# Shaping a nanobody against a Halorubrum protein

The target is a halobacterial output domain-containing protein from an unclassified Halorubrum.

Target sequence: MTGSPDASERYDWDEVSPSVAVIETVASIDERSVTALPPLSRSVDPDALDELVRSGATTTAPTTAIDRIVVSFRYARYEVVVTGSGTVTVDEARA

Starting nanobody, numbered sequentially along the chain: EVQLVESGGGLVQAGGSLRLSCVASGIINDQSLLAWYRQPPGNERDWVATILRKEIAYADSVKGRFTVSRDNAKNTLYLQMNSLEPEDTATYYCWDFLRGIWGQGTLVTVSS

Predicted starting complex, target first:
């Protein structure tokens, strides 16, 4: 039902790629150093994530409501949600 | 598809300086998250430094002596190594955080 995510950060996809944003958001709350994180590619193809999320951000539906892209996946011990609008949300996944 | 190529290694006297390069190819852009690692002879790879978009981190053993930088136009990561010590002798590797790929390495030998 409700609960605040462990982290929620807003990014401009014209300035930073979604894959980079995921790493930076997770690193901001992971008590370990960034070097302890596994490569993102174990969880999701970083190039595919970037392409998909950016297509939603750059595609303004000219005549219809914008269908916002939402991608979710598990990364390390976290559940990650990335939106075409620029939000990265991270919660600790249940073991 | 994506490759990382290190260069700039060689033989240098203790107290000397050396600059390593890591050139990324393919679709890696100025947003790539990269790191330097090193593997001393007969030992495991050790973390040296990481460059994030707005932050650089260093291993304690190299702080103040090594500097990481990036030339976004050339997709090149640099490692400037100053005040080199024989213990810095290692093969130095570039690592791509997103894709989990390594370069081939470049050997640095520091003589006493």
């Amino acid at each position: 039902m409700t609960g605040s995510p462990d982290a929620s950060e807003r990014y401009d996809w014209d300035e930073v790629s979604p894959s980079v944003a995921v790493i930076e958001t997770v690193a901001s709350i992971d008590e370990r150093s960034v070097t302890a994180l596994p490569p993102l590619s174990r969880s999701v193809d970083p190039d595919a994530l970037d392409e998909l999320v950016r297509s939603g951000a750059t595609t303004t539906a000219p005549t219809t409501a914008i269908d916002r892209i939402v991608v979710s996946f598990r990364y390390a011990r976290y559940e990650v949600v990335v939106t075409g609008s620029g939000t990265v949300t991270v919660d600790e996944a249940r073991a | 598809e994506v490759q990382l190529v290190e260069s700039g290694g060689g033989l240098v006297q203790a107290g000397g300086s050396l600059r390593l390069s890591c050139v990324a190819s393919g679709i890696i852009n100025d947003q790539s998250l990269l790191a330097w690692y090193r593997q001393p002879p007969g030992n495991e790879r050790d973390w040296v430094a990481t460059i994030l978009r707005k932050e650089i981190a260093y291993a304690d053993s190299v702080k103040g002596r090594f500097t990481v930088s990036r030339d976004n136009a050339k997709n090149t990561l640099y490692l400037q190594m100053n005040s080199l010590e024989p213990e810095d002798t290692a093969t130095y590797y570039c690592w791509d955080f997103l894709r989990g790929i390594w370069g081939q390495g470049t050997l640095v030998t520091v003589s006493s």

All structures and binding effects described here are computed predictions, not laboratory measurements.

## CDR3 and the neighbouring loops

The first candidate is L33F/L98W. Predicted verdict: a large loss. In the parent sequence, CDR1 Leu33 rests on target Val20 and Ile23, while CDR3 Leu98 meets target Ser19, Leu40 and Pro46. With aromatic rings at both positions, no reliable complex emerges. Crowding is plausible, though neither mutation is tested alone.

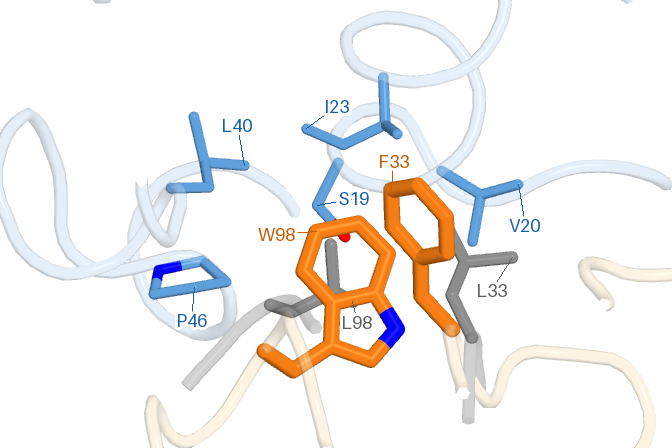
L33F and L98W, with old side chains gray, new ones orange, and target Ser19, Val20, Ile23, Leu40 and Pro46 blue. The close-ups each come from a single predicted structure, whose polar contacts are dashed; the text counts only contacts that most of the models share.

Variant I27V/R99L is predicted to lower affinity. Binder position 27, in CDR1, makes no lasting contact either way. In CDR3, Leu99 keeps the backbone hydrogen bond to target Ser41 but cannot replace arginine's salt bridge with target Asp47. That lost charge pair probably outweighs the hydrogen bonds gained elsewhere.

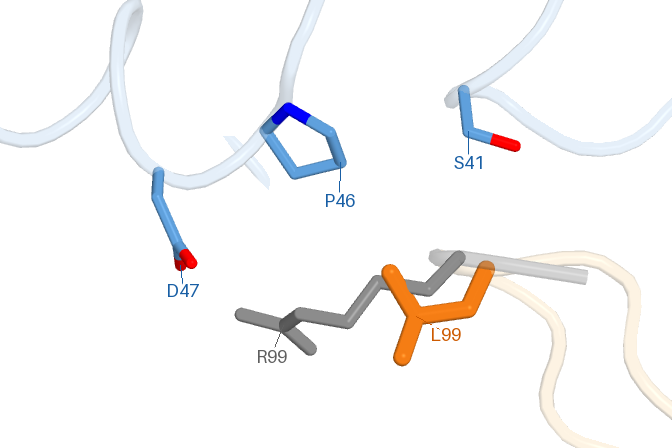
R99L beside target Ser41, Pro46 and Asp47.

The set R53D/F97I/L98M/R99K falls far short of the parent sequence in prediction. CDR2 Arg53 originally pairs with target Glu24, which aspartate would likely repel, and CDR3 Phe97 lies against target Val34 and Thr35. The mutant cannot be placed with confidence, so the cause remains uncertain.

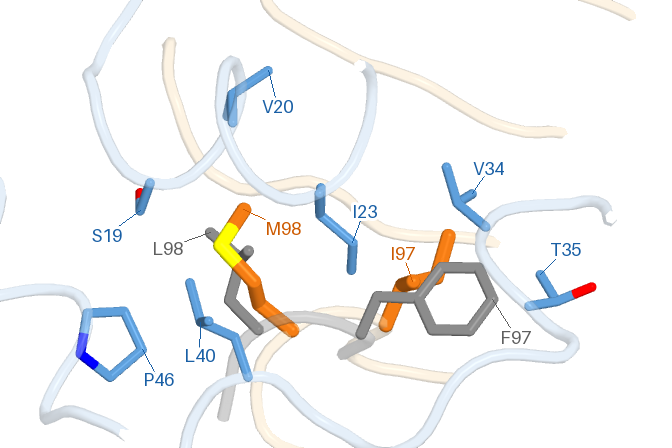
L98M and F97I among target Ser19, Ile23, Val34, Thr35, Leu40 and Pro46.

I27R/L98Y leaves the nanobody a weaker predicted binder. Binder Arg27 finds no steady partner. Binder Tyr98 keeps the backbone hydrogen bonds to target Leu40 and Ser41, but its packing shifts from Leu40 to target Val20 and Ile23, while binder Leu33 loses Val20. The ring may be intruding on its neighbour's space.

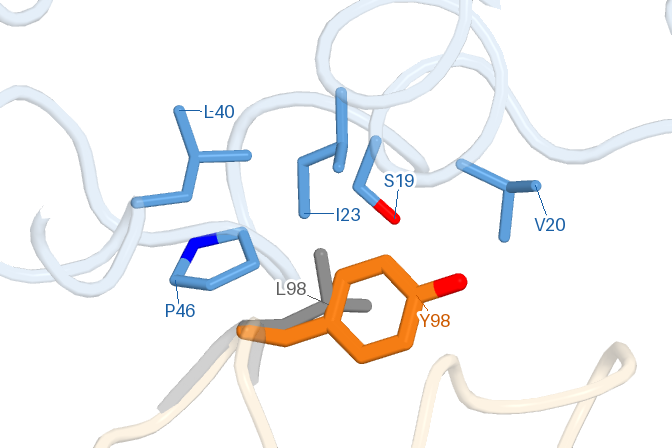
L98Y with target Ser19, Val20, Ile23, Leu40 and Pro46.

Next comes L33F/T50S/F97I/G100V. Computed verdict: a large loss. In the parent sequence, CDR2 Thr50 grazes target Val34 and Thr35, and CDR3 Gly100 grazes target Pro39 and Ser41. No dependable structure shows what replaces these contacts. L33F and F97I each recur from an earlier loss, which raises suspicion without isolating either.

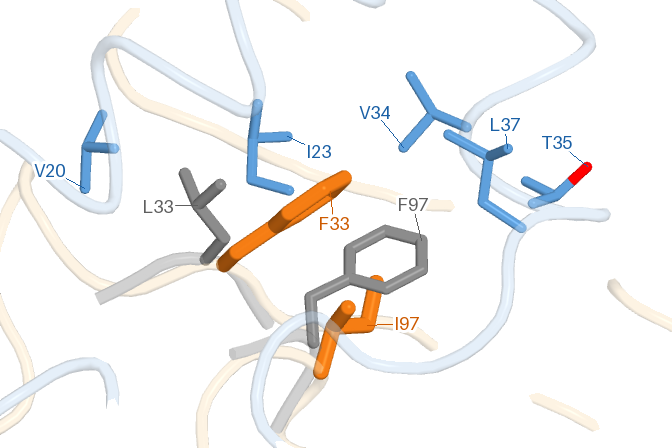
L33F and F97I near target Val20, Ile23, Val34, Thr35 and Leu37.

Variant Q31Y/F97D is modelled as sharply lowering affinity. It removes the amide of CDR1 Gln31, which hydrogen-bonds to the backbone of target Glu15 and Ser17, and puts a charge where binder Phe97 covers target Val34. Burying a carboxylate could be costly, but the complex is too uncertain to confirm this.

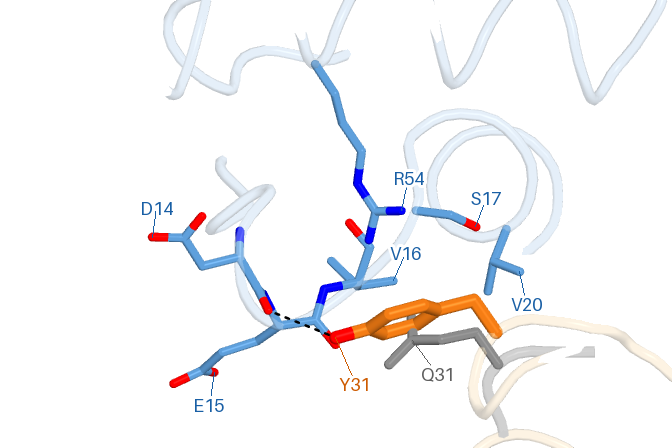
Q31Y beside target Glu15, Val16, Ser17 and Val20.

## The surface around target Val20 and Ile23

The single mutation L33V outperforms the parent sequence in prediction and is carried forward. The shorter binder side chain keeps target Ile23 and releases Val20. Binder Leu98 gains a backbone hydrogen bond to target Ser41, while binder Gln31 loses its hold on target residues 15 to 17. Valine may let the nanobody settle in a way that favours CDR3.

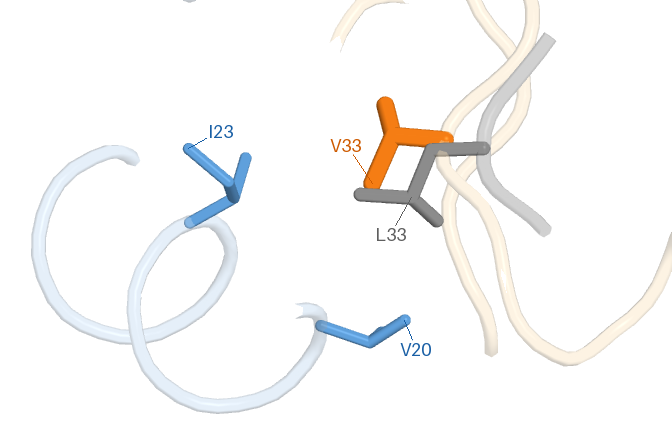
L33V facing target Val20 and Ile23.

Q31N/L98V makes the nanobody a stronger predicted binder, and both mutations join the parent sequence. Binder Asn31, like the glutamine before it, only brushes target Ser17 and Val20. Binder Val98 retains target Ser19, Ile23 and Pro46 and its backbone pairing with Ser41, but gives up Leu40. A compact side chain may fit more comfortably, although the contacts alone do not explain the gain.

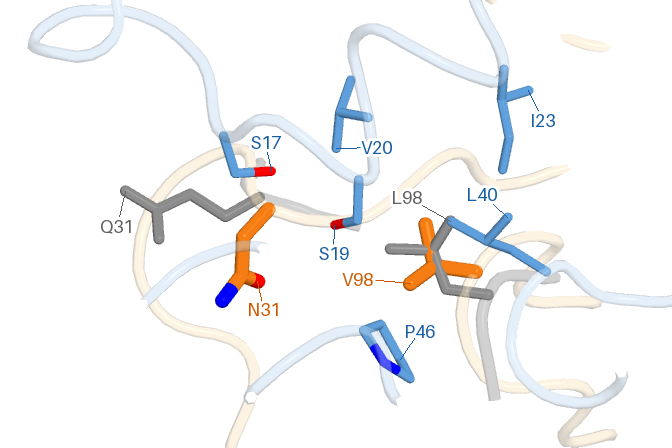
L98V and Q31N with target Ser17, Ser19, Val20, Ile23, Leu40 and Pro46.

The following candidate is S32T/V33A/F97N/V98L. Predicted verdict: a large loss. Binder Thr32 remains peripheral. Binder Val33 reaches both target Val20 and Ile23 in the current parent sequence, whereas alanine reaches only Ile23. Binder Asn97 loses the ring's packing on target Ile23 and Val34, and binder Leu98 adds target Val20. Thinner hydrophobic packing may contribute, as may undoing L98V.

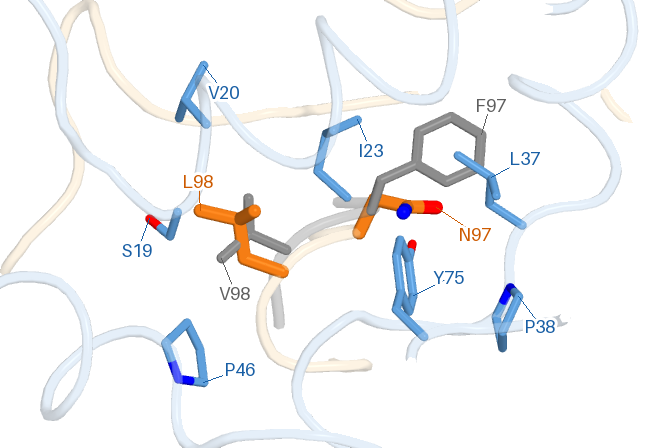
V98L and F97N among target Ser19, Val20, Ile23, Leu37, Pro38 and Pro46.

Variant S32N/F97N is predicted to roughly preserve affinity and is not adopted. Binder position 32 still just skims target Val20. Binder Asn97 loses target Val34 but keeps Ile23 and adds a hydrogen bond to the backbone of target Pro38. The polar contact seems to offset the lost ring, suggesting that F97N alone does not account for the previous loss.

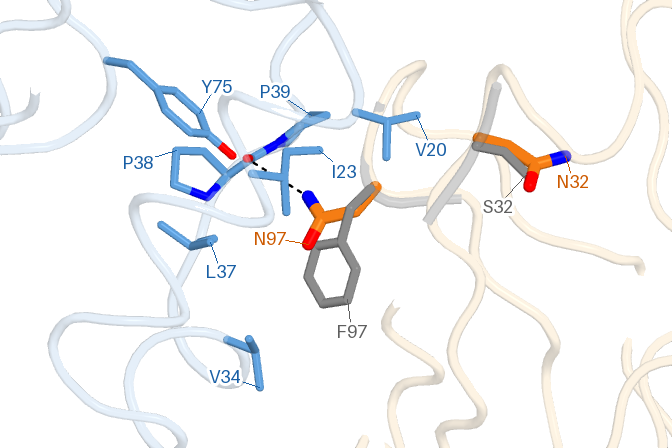
F97N and S32N with target Val20, Ile23, Val34, Leu37 and Pro38.

S32I underperforms the parent sequence in the model. This CDR1 position loses its faint contact with target Val20, and binder Val33 and Val98 both come away from target Ile23. A bulkier residue at the rim can apparently disturb packing in the centre.

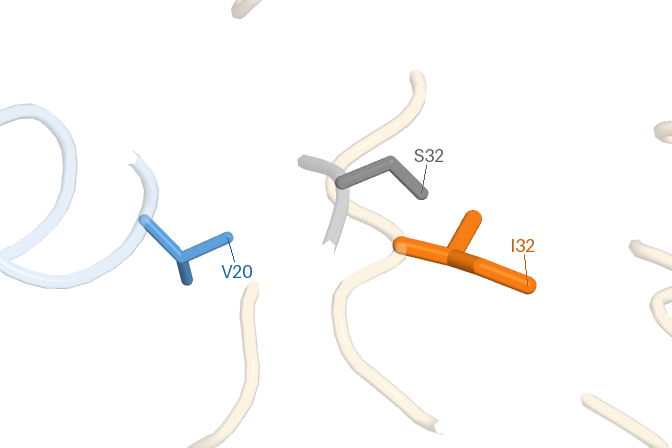
S32I near target Val20.

## CDR2 and the acidic side of the target helix

L52H/K54G/A57G/V98I leaves a much weaker predicted binder. In CDR2, His52 gains a hydrogen bond to target Glu24 but loses target Ala27. The two glycines remove a salt bridge with target Glu9 and packing on target Glu31, and may loosen the loop. Binder Ile98 adds target Val20, yet binder Phe97 loses its backbone pairing with target Leu40. No single mutation can be blamed.

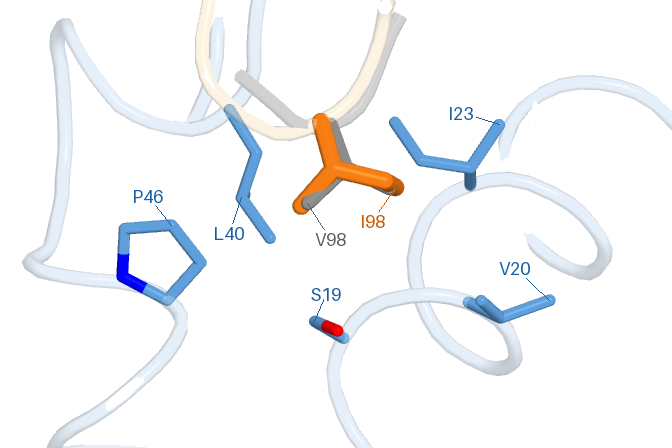
V98I with target Ser19, Val20, Ile23, Leu40 and Pro46.

Now consider D30G/N31Y/L52V/G100S. Computed verdict: a large loss. Binder Gly30 stays marginal, but the other three add contacts: Tyr31 with target Val16, Val20 and Glu24, Val52 with target Val34, and Ser100 with target Pro39. Meanwhile, binder Arg53, Phe97 and Arg99 lose backbone hydrogen bonds to target Glu24, Leu40 and Ser41, respectively. Those bonds seem to be worth more than the added packing.

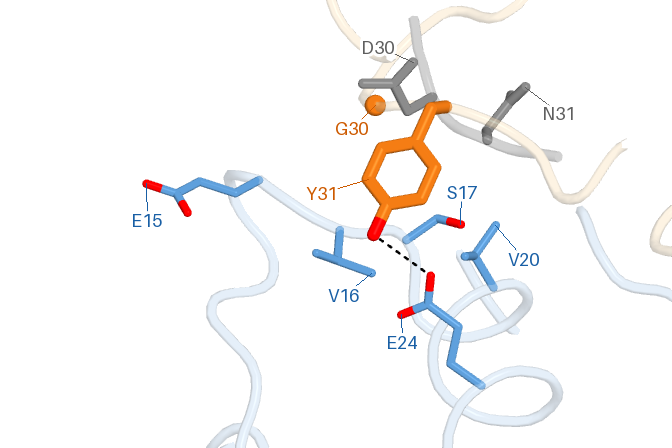
N31Y and D30G beside target Glu15, Val16, Ser17, Val20 and Glu24.

Variant E55H is predicted to lower affinity greatly. CDR2 Glu55 sits near the like charge of target Glu31, and histidine replaces that apparent repulsion with a hydrogen bond and packing. These local changes do not explain the result, although farther away binder Val98 loses target Ile23.

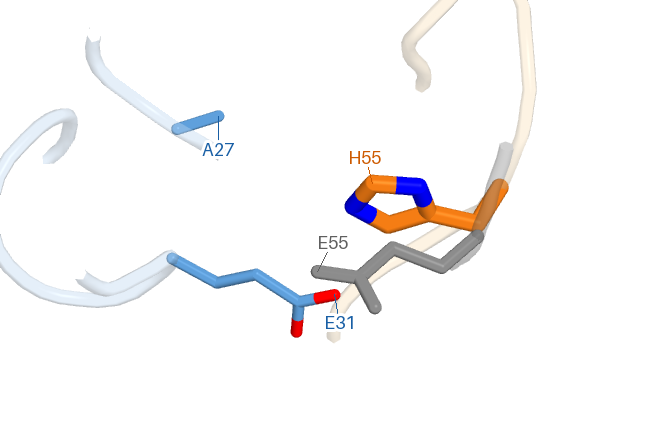
E55H next to target Ala27 and Glu31.

The pair R53H/R99S ranks far below the parent sequence in predicted binding. Binder His53 holds target Glu24 but no longer reaches Val16, and binder Ser99 keeps the backbone bond to target Ser41. Neither arginine forms a salt bridge in this parent's model, but removing two positive charges plausibly weakens attraction to an acidic target.

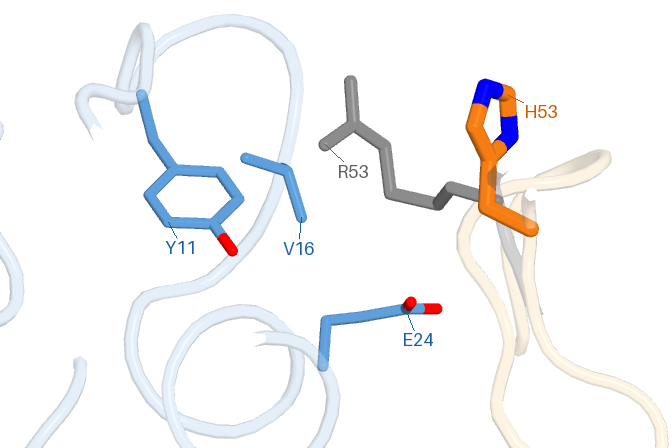
R53H with target Tyr11, Val16 and Glu24.

## The target loop from Leu37 to Pro39

D30V/S32T/W95L/F97N yields a stronger predicted binder and is kept. In CDR1, Val30 has no steady contact and Thr32 only grazes target Val20. In CDR3, Leu95 largely withdraws from target Pro39, where tryptophan packed. Binder Asn97 trades packing on target Ile23 and Val34 for hydrogen bonds to the backbone of target Leu37 and Pro38, while keeping its pairing with Leu40. Binder Trp47, Thr50 and Arg53 gain packing on target Ala36, Val34 and Val20, respectively. Removing two large rings may allow closer seating, but the credit belongs to the whole set.

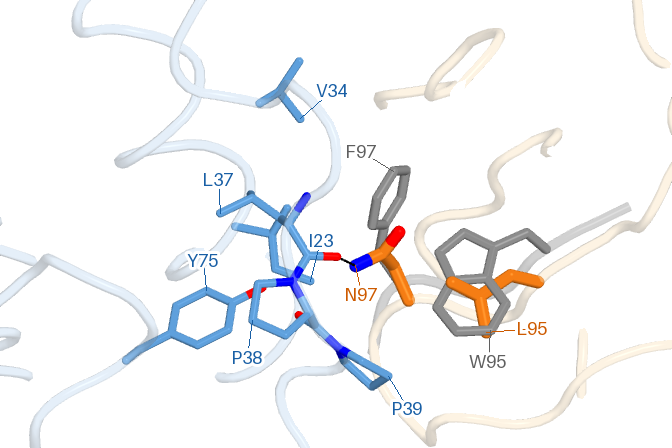
F97N and W95L among target Ile23, Val34, Leu37, Pro38, Pro39 and Tyr75.

## The whole interface

The best design carries D30V/Q31N/S32T/L33V/W95L/F97N/L98V. It is predicted to bind far better than the starting nanobody, with a confidently modelled interface.

Final sequence: EVQLVESGGGLVQAGGSLRLSCVASGIINVNTVLAWYRQPPGNERDWVATILRKEIAYADSVKGRFTVSRDNAKNTLYLQMNSLEPEDTATYYCLDNVRGIWGQGTLVTVSS

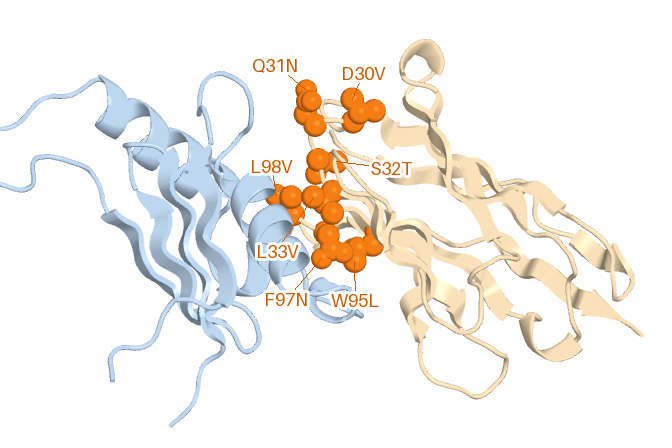
The final complex, with the target pale blue, the binder pale orange and side chains that differ from the start as orange spheres.

The predictions favour a CDR3 whose backbone, at positions 97 to 99, hydrogen-bonds to target Leu40 and Ser41. They favour compact valines at binder positions 33 and 98, against target Ile23 and Pro46. Binder position 97 accepts phenylalanine for packing or, with suitable accompanying mutations, asparagine for bonding to the target backbone.

Around this centre, the best model keeps binder Leu52 on target Glu24 and Ala27, binder Arg53 along target Val16, Val20 and Glu24, and binder Arg99 paired with target Asp47. The framework contributes too: its Tyr37 and Trp47 cover target Ala36, while its Asp60 and Lys63 form salt bridges with target Arg32 and Glu31.

The predictions disfavour isoleucine at binder position 32 and histidine at 55, each tested alone. Less directly, they argue against aromatic rings at binder positions 31, 33 and 98, against replacing Arg53 or Arg99, and against adding contacts at the expense of backbone hydrogen bonds.